A binder for this site on aminopyrimidine aminohydrolase from Bacillota has to match a chemically mixed surface. The site is largely helical, with aliphatic and aromatic side chains lying among serines, glutamates and arginines, so covering its nonpolar patches also means accommodating polar groups that would otherwise face water.

Target sequence: MKLSKRLYACAQTLWPRYLQHPFVREMAEGTLPVEKFRFYMLQDSIYLRDYMKILAAILLKSDDFEEMRFLCGEMSNTIEETFRTHIPYMKQLGIPEAELRETAAHIDNSAYTQYMLCTAQAGDVLTGLVLLLNCSWSYAYIAEKMAERYAGAVGRESYSAWFSAYLSVSYRQANQALIDRIDGMAGDIREERVRQLCEIFEKCCLFELRFWDAVYAGKNDTERF

Starting binder, a 63-residue minibinder: NEAKIKAKANYLRYLEFLLTDMQNAYASGKRYGPFGAPYSEESIRAMQKIVDEAAEDLREAMQ

Computed backbone of the complex, before any changes:
Amino acid sequence: MKLSKRLYACAQTLWPRYLQHPFVREMAEGTLPVEKFRFYMLQDSIYLRDYMKILAAILLKSDDFEEMRFLCGEMSNTIEETFRTHIPYMKQLGIPEAELRETAAHIDNSAYTQYMLCTAQAGDVLTGLVLLLNCSWSYAYIAEKMAERYAGAVGRESYSAWFSAYLSVSYRQANQALIDRIDGMAGDIREERVRQLCEIFEKCCLFELRFWDAVYAGKNDTERF
Amino acid sequence: NEAKIKAKANYLRYLEFLLTDMQNAYASGKRYGPFGAPYSEESIRAMQKIVDEAAEDLREAMQ
Repeated sequence: MKLSKRLYACAQTLWPRYLQHPFVREMAEGTLPVEKFRFYMLQDSIYLRDYMKILAAILLKSDDFEEMRFLCGEMSNTIEETFRTHIPYMKQLGIPEAELRETAAHIDNSAYTQYMLCTAQAGDVLTGLVLLLNCSWSYAYIAEKMAERYAGAVGRESYSAWFSAYLSVSYRQANQALIDRIDGMAGDIREERVRQLCEIFEKCCLFELRFWDAVYAGKNDTERF
Repeated sequence: NEAKIKAKANYLRYLEFLLTDMQNAYASGKRYGPFGAPYSEESIRAMQKIVDEAAEDLREAMQ
């Protein structure tokens, strides 16, 4: 059985809970308060900045030019997403550039990206690619399942751009390329290694669920002190 | 069965919306969609294939 099928099976304990999450449901229904989406965009922009560093950590582990080419492509895609969509969209939402600079990562955002970074630094390239896969694949999963459930939600609502992005041809192709590379690298790895990778992947799924909780709260945890 | 058919019909309807949006935007000179997704003749053909697959999946579920 391909490693990606094992990882998908591992995710089935948690990914359906993303569909039940109030942030995701309200986004699909078009009822999510805009201030929560603003906070999400700030936290996601911070996440993408750390995602670049995680990609760099994986790149440092690679000795194969085609693998390096793939990783450079992923870094380029992440930067292009930032400049073409995130920055203009936050501007459209009335988020000043200074607000992004002054916003601290929520503790659960930091925990997620620091877990990924440390695990990528300690592991091999395959481990690093598995770390990247959860957010890539789960966003496509969410977009697909919510499009199935909410006929009008994604076509006419305030948040349709989010769903359209994660159902786009380019996103599908990028996610599939990551899946295919993971499966190609895995080959005949031992069951013990598969279980280790599933445990890492499940932990990423848990961090992602906590990230959804954090952004639904709509404010940084430091405001509690 | 009926809930499954409704879900597949909703999905197809959404994908047809995406394809139409891509085609109209491309015809007007736009080369990128939301979140920087590239719009090209190649990506439009790929989306058409995805729409066709979703339509076939719906037809099979209706059997």

All structures and changes in binding here come from a computational model's assessment of predicted interfaces, and none is measured. The starting binder, which meets the target with two helices and a strand-loop-strand segment between them, serves as the current lead.

Round 1 is A7I/P38S. Binder Ala7, in the first helix, rests against target Glu148, and binder Pro38, in the second strand, against target Ser170. Carrying both edits, the binder is predicted to be severely impaired in binding relative to the current lead. No reliable bound arrangement emerges. Added bulk at position 7 or the loss of proline's rigidity could be responsible.

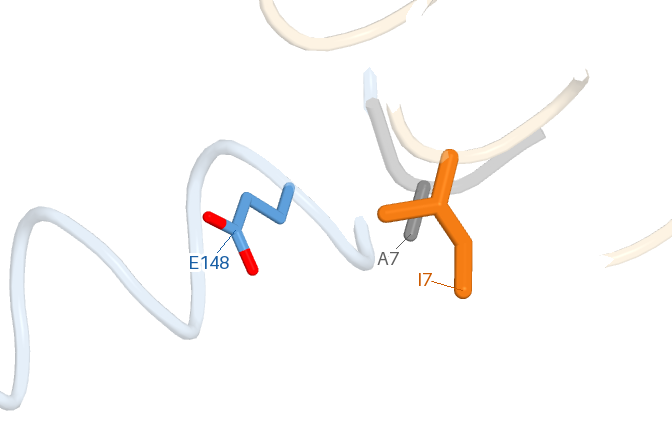
A7I beside target Glu148, with the old side chain in gray, the new one in orange and the target in blue. The close-ups each come from a single predicted structure, whose polar contacts are dashed; a bond that most other predictions lack is treated as absent in the text.

Round 2, A7V/A37V, replaces the same alanine at target Glu148 along with binder Ala37, a second-strand residue that grazes target Ser168 and Ser170. With these edits, predicted binding comes out far weaker than for the current lead, and the binder's placement is uncertain. Both pairs so far put a β-branched residue, which helices tend to disfavor, at position 7, although neither isolates it.

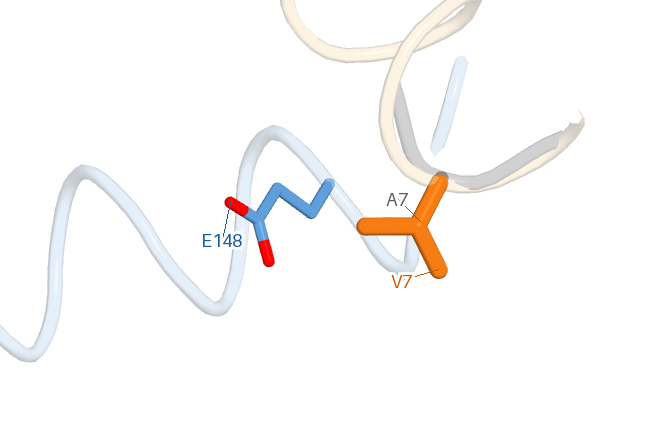
A7V near target Glu148, with the variant laid onto the earlier design's pose.

Round 3 is S43T, in the second helix, where binder Ser43 only brushes target Val169. In this binder, the edit sharply reduces modelled binding. There is no dependable complex to explain why one added methyl group costs so much.

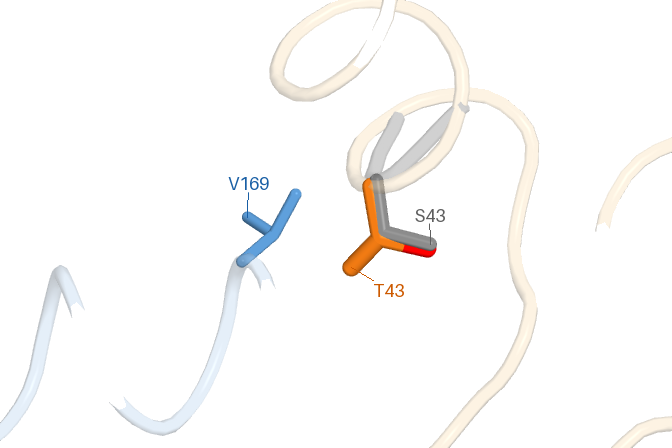
S43T near target Val169, with the variant superimposed on the earlier pose.

Round 4 combines Y14F/F17H/M47Q. In the first helix, binder Tyr14 lies against target Ala147, Val154 and Leu167 and hydrogen-bonds to Ser164, while binder Phe17 covers target Gly155. In the second, binder Met47 touches target Val169. Carrying these edits, the binder is improved in predicted binding and becomes the current lead.

Phe14 gives up the hydrogen bonds but keeps its neighbors and adds target Phe163. His17 has no persistent contact. Gln47 lies against target Ser168 and Val169 and hydrogen-bonds to the Val169 backbone. Elsewhere, binder Phe35 reaches target Met41, and binder Ile50 reaches target Val169. The gain may come from a better nonpolar fit at position 14 or the amide's bond at 47, but their shares cannot be separated.

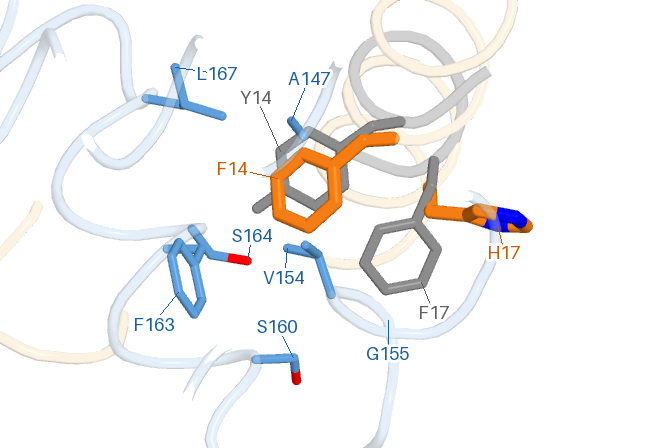
Y14F and F17H among target Ala147, Val154, Gly155, Phe163, Ser164 and Leu167.

Round 5 is N10Y. Binder Asn10, in the first helix, hydrogen-bonds to the backbone of target Glu148 and sits against Glu148 and Ala151. With tyrosine, computed binding comes out much weaker than for the current lead. The model settles on no convincing complex, plausibly because a long phenol cannot reproduce the short amide's bond.

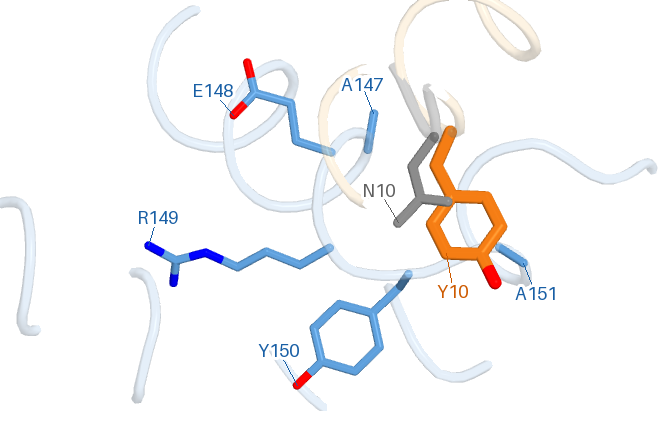
N10Y beside the target stretch from Ala147 to Ala151.

Round 6, N10W, replaces the same asparagine at target Glu148 and Ala151. In this binder, the edit greatly reduces predicted binding, again leaving the placement unresolved. Both aromatics can donate a hydrogen bond, so the size and geometry of asparagine probably matter.

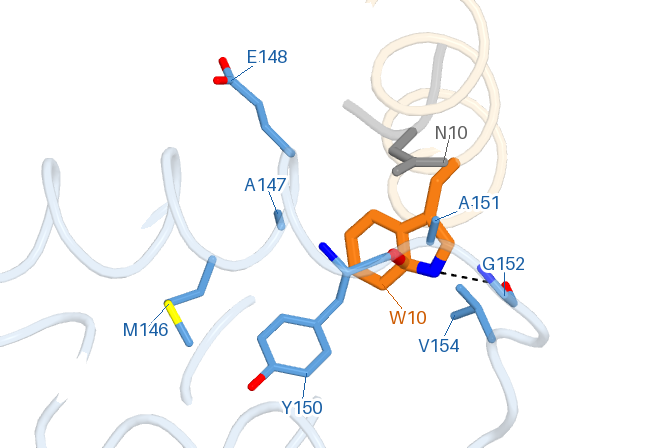
N10W with nearby target residues, including Glu148, Tyr150, Ala151 and Val154.

Round 7 is Y32Q/G36S. Binder Tyr32, in the first strand, lies along target Arg84 and hydrogen-bonds to it. The backbone of binder Gly36, in the second strand, bonds to target Thr85. Carrying this pair, the binder is expected to bind far less well than the current lead, and its contacts cannot be assigned. Glutamine removes a flat face for the arginine, and serine may strain a backbone shape open to glycine. Either could account for the loss.

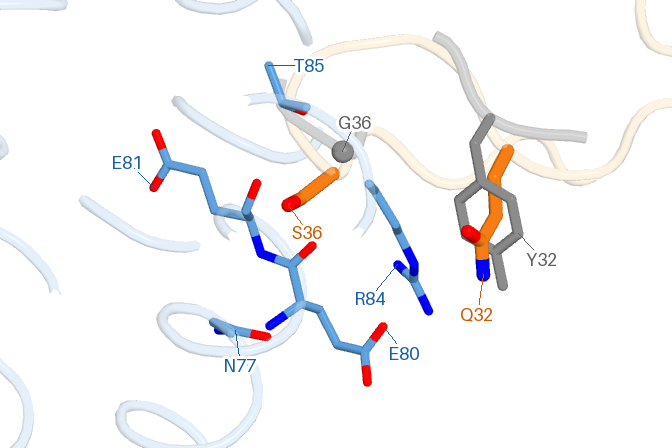
Y32Q and G36S near target Asn77, Glu80, Glu81, Arg84 and Thr85.

Round 8 is Q47R, at the binder glutamine that touches target Ser168 and Val169 and bonds to the latter's backbone. With arginine, modelled binding comes out far weaker than for the current lead. No trustworthy pose results. A longer, charged side chain may fit poorly so close to the target's main chain.

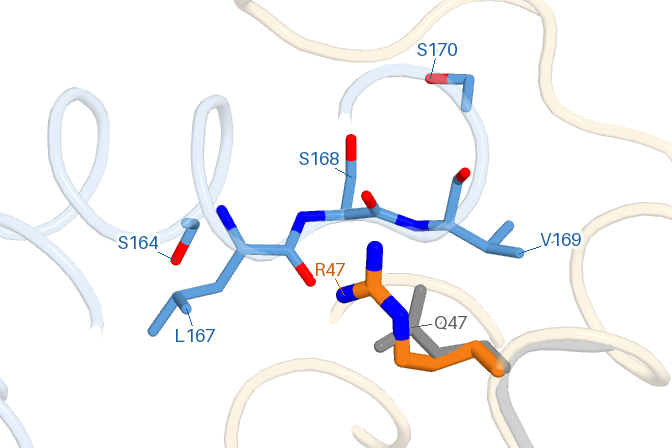
Q47R, overlaid on the earlier pose, near target Ser164 and Leu167 through Ser170.

Round 9 is F35Y. Binder Phe35, in the loop between the strands, nestles among target Met41, Thr85, His86, Tyr89, Ala161, Trp162 and Ala165, with its backbone bonded to Thr85. In this binder, the edit does not appreciably alter predicted binding, and phenylalanine stays. Tyr35 keeps the backbone bond and the contacts with Thr85, Tyr89, Ala161 and Ala165 but loses the others. The contacts common to both rings may be enough.

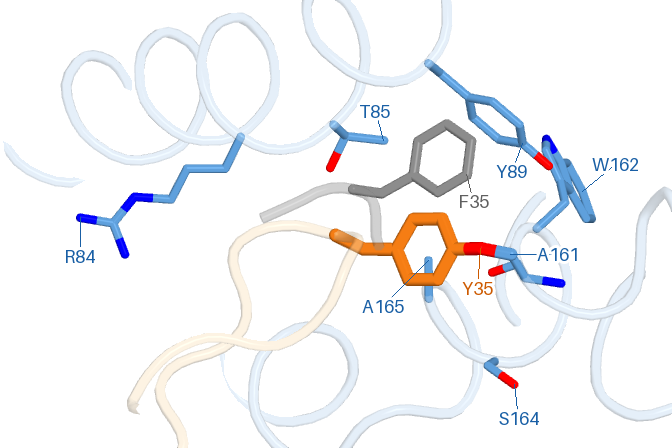
F35Y among target residues including Thr85, Tyr89, Ala161, Trp162 and Ala165.

Round 10 is A37I, at the binder alanine that skims target Ser168 and Ser170. Carrying it, the binder is essentially unchanged in computed binding, so the current lead stands. Ile37 reaches target Ser164, Ala165 and Ser168. There appears to be room for a branched side chain, though filling it brings no clear benefit alone.

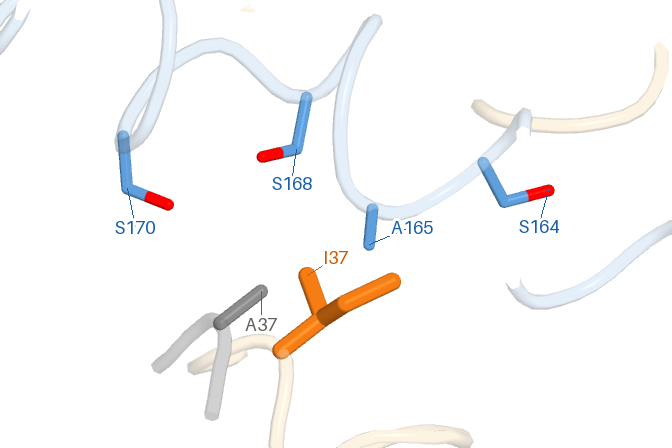
A37I beside target Ser164, Ala165, Ser168 and Ser170.

Round 11, A37I/P38E, repeats that edit and also replaces the binder proline resting on target Ser170. With the pair, predicted binding comes out stronger than for the current lead, and both edits are kept. Ile37 makes the same contacts as in round 10, Glu38 hardly meets Ser170, and binder Pro34 gains target Tyr89. The comparison points to P38E, at least alongside Ile37. Since glutamate adds little contact, removing proline may let the strand settle differently.

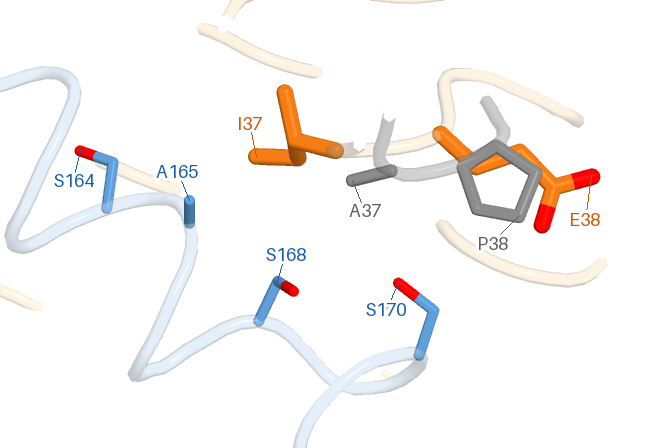
A37I and P38E beside target Ser164, Ala165, Ser168 and Ser170.

Round 12 is Q47L, where binder Gln47 hydrogen-bonds to the backbone of target Val169. In this binder, leucine drastically reduces modelled binding and yields no credible complex. Its side chain cannot make that bond, but the starting methionine managed without it, so leucine's branched shape may also count.

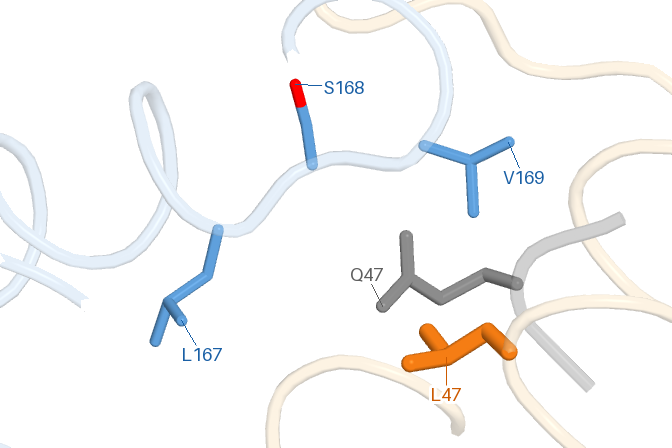
Q47L next to target Leu167, Ser168 and Val169.

Round 13 is L18G/Q47G. Binder Leu18, in the first helix, touches target Ser164 and Leu167, and binder Gln47 has its bond to target Val169. Carrying two glycines, the binder is heavily impaired in predicted binding relative to the current lead, with no well-defined placement. Lost side-chain contacts and more flexible helices are both plausible causes, and neither edit can be singled out.

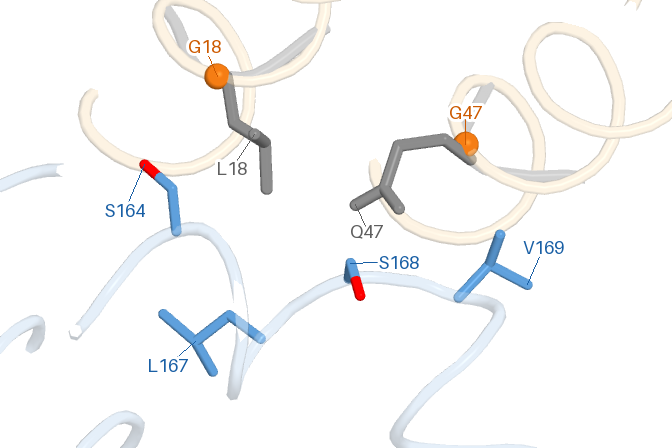
L18G and Q47G, laid onto the earlier pose, near target Ser164, Leu167, Ser168 and Val169.

Round 14 is N24K. Binder Asn24, in the first helix, has no lasting contact with the target. With lysine, computed binding comes out stronger than for the current lead, and the edit is carried forward. Lys24 has no steady partner either, although binder Asn10 now touches target Tyr150. Direct contacts do not explain the gain, which might reflect lysine's charge or its greater preference for helices.

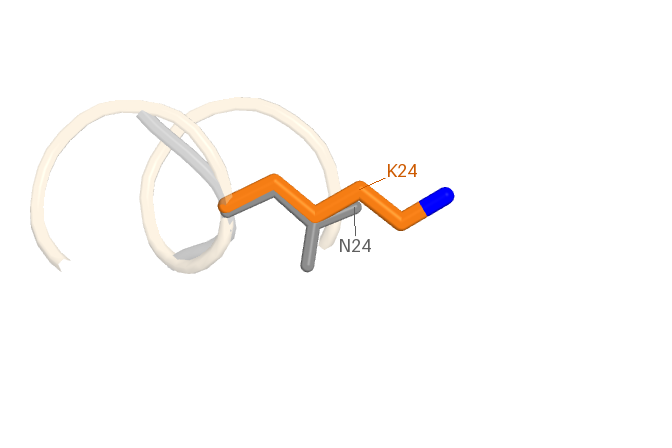
N24K, with no target residue close enough to be drawn.

Round 15 returns to S43T, with binder Ser43 still at the edge of target Val169. In this binder, the edit boosts predicted binding and joins the current lead. Thr43 sits against Val169, probably through its extra methyl group. The same edit was strongly disfavored in round 3, so its value appears to depend on the edits adopted since.

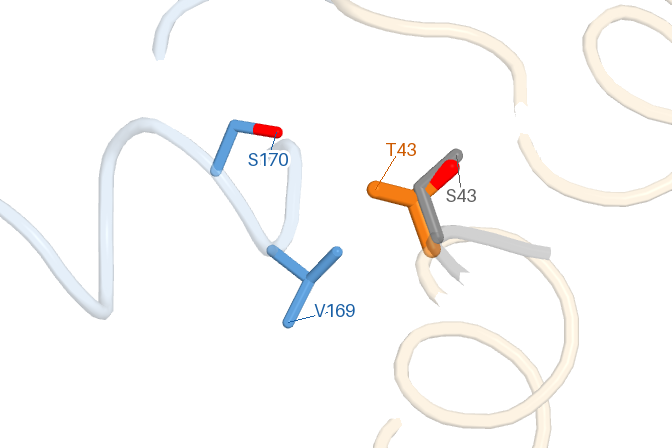
S43T beside target Val169 and Ser170.

Round 16 is K24N, restoring asparagine at a binder position with no regular target partner. Carrying it, the binder is impaired in modelled binding relative to the current lead, so lysine stays. Asn24 gains no steady contact, and binder Asn10 loses target Tyr150. This mirrors round 14 and supports an indirect effect.

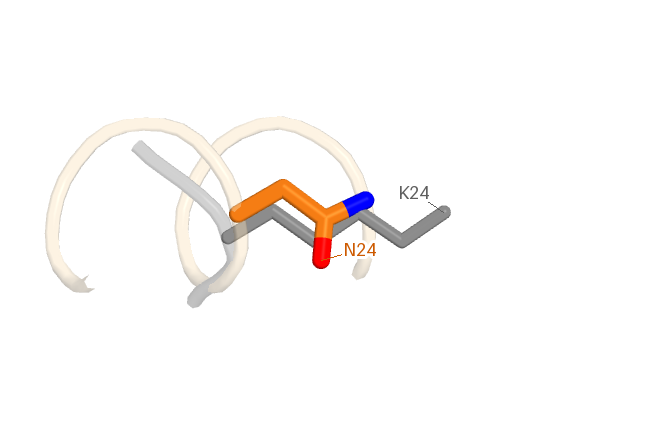
K24N, with no target residue within drawing range.

Round 17 is Y11L/D57E. Binder Tyr11, in the first helix, lies against target Glu144, Glu148 and Leu167 and hydrogen-bonds to Arg172. Binder Asp57, in the second helix, makes no consistent contact. With both edits, predicted binding comes out about equal to the current lead, which is retained. Leu11 preserves the packing without the arginine bond, Glu57 stays unengaged, and binder Gln47 loses a bond it had acquired to the backbone of target Leu167. Packing may matter more than the hydroxyl at position 11, unless D57E compensates.

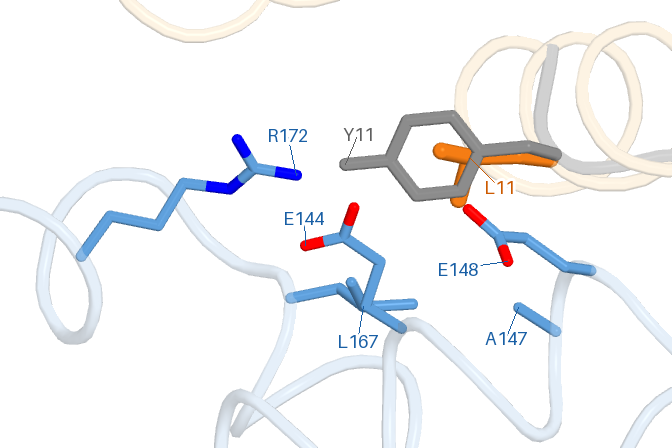
Y11L among target Glu144, Ala147, Glu148, Leu167 and Arg172.

Round 18 is A7Y/F14Y/P34I. Binder Ala7 touches target Glu148, and binder Phe14 contacts target Ala147, Val154, Phe163, Ser164 and Leu167. Binder Pro34, in the first strand, meets target Tyr89 and Ala161. In this binder, the combination steeply reduces computed binding, and no pose is reliable. Tyr14 was accommodated in the starting binder, so crowding at position 7 or losing the proline seems a likelier cause, though none is tested alone.

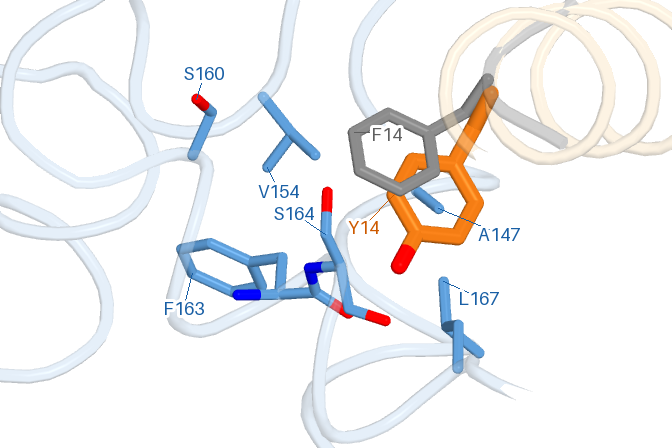
F14Y, superimposed on the earlier pose, among target Ala147, Val154, Ser160, Phe163, Ser164 and Leu167.

The best design overall is the one from round 15, carrying Y14F/F17H/N24K/A37I/P38E/S43T/M47Q. Its interface is modelled with confidence, and it is predicted to bind far better than the starting binder.

Final sequence: NEAKIKAKANYLRFLEHLLTDMQKAYASGKRYGPFGIEYSEETIRAQQKIVDEAAEDLREAMQ

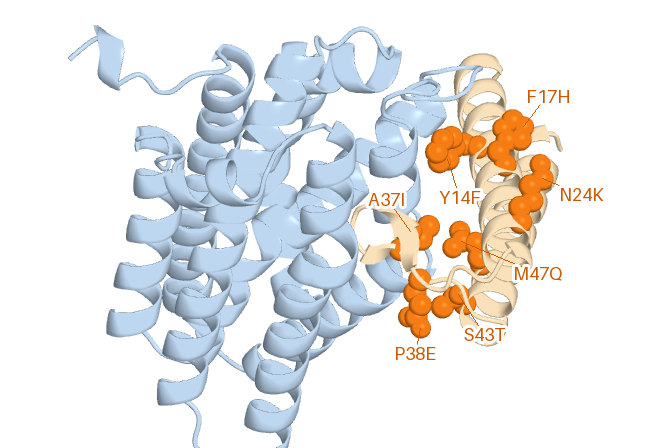
The whole final complex, with the target in pale blue, the binder in pale orange and the side chains that differ from the start as orange spheres.

On this target, the predictions favor nonpolar packing flanked by neutral amides that bond to the target's backbone. In the binder's first helix, that means Phe14 against target Ala147, Val154, Phe163 and Leu167, supported by binder Leu18 and by tyrosine or leucine at position 11. Binder Asn10 and a small Ala7 meet target Glu148, and lysine is preferred to asparagine at position 24, away from the interface.

Between the helices, they favor an aromatic ring at binder position 35 against target Tyr89, Ala161 and Ala165, with binder Tyr32 and Gly36 bonding to target Arg84 and Thr85, and binder Ile37 paired with Glu38. In the second helix, binder Thr43, Ala46, Gln47 and Ile50 gather around target Val169, with glutamine supplying the backbone bonds and threonine helping only in the later background.

The predictions disfavor large aromatics at binder position 10 and arginine or leucine at 47. Larger residues at 7, glycines at 18 and 47, and replacements of Tyr32, Pro34 or Gly36 also call for caution, though that evidence comes only from combined edits.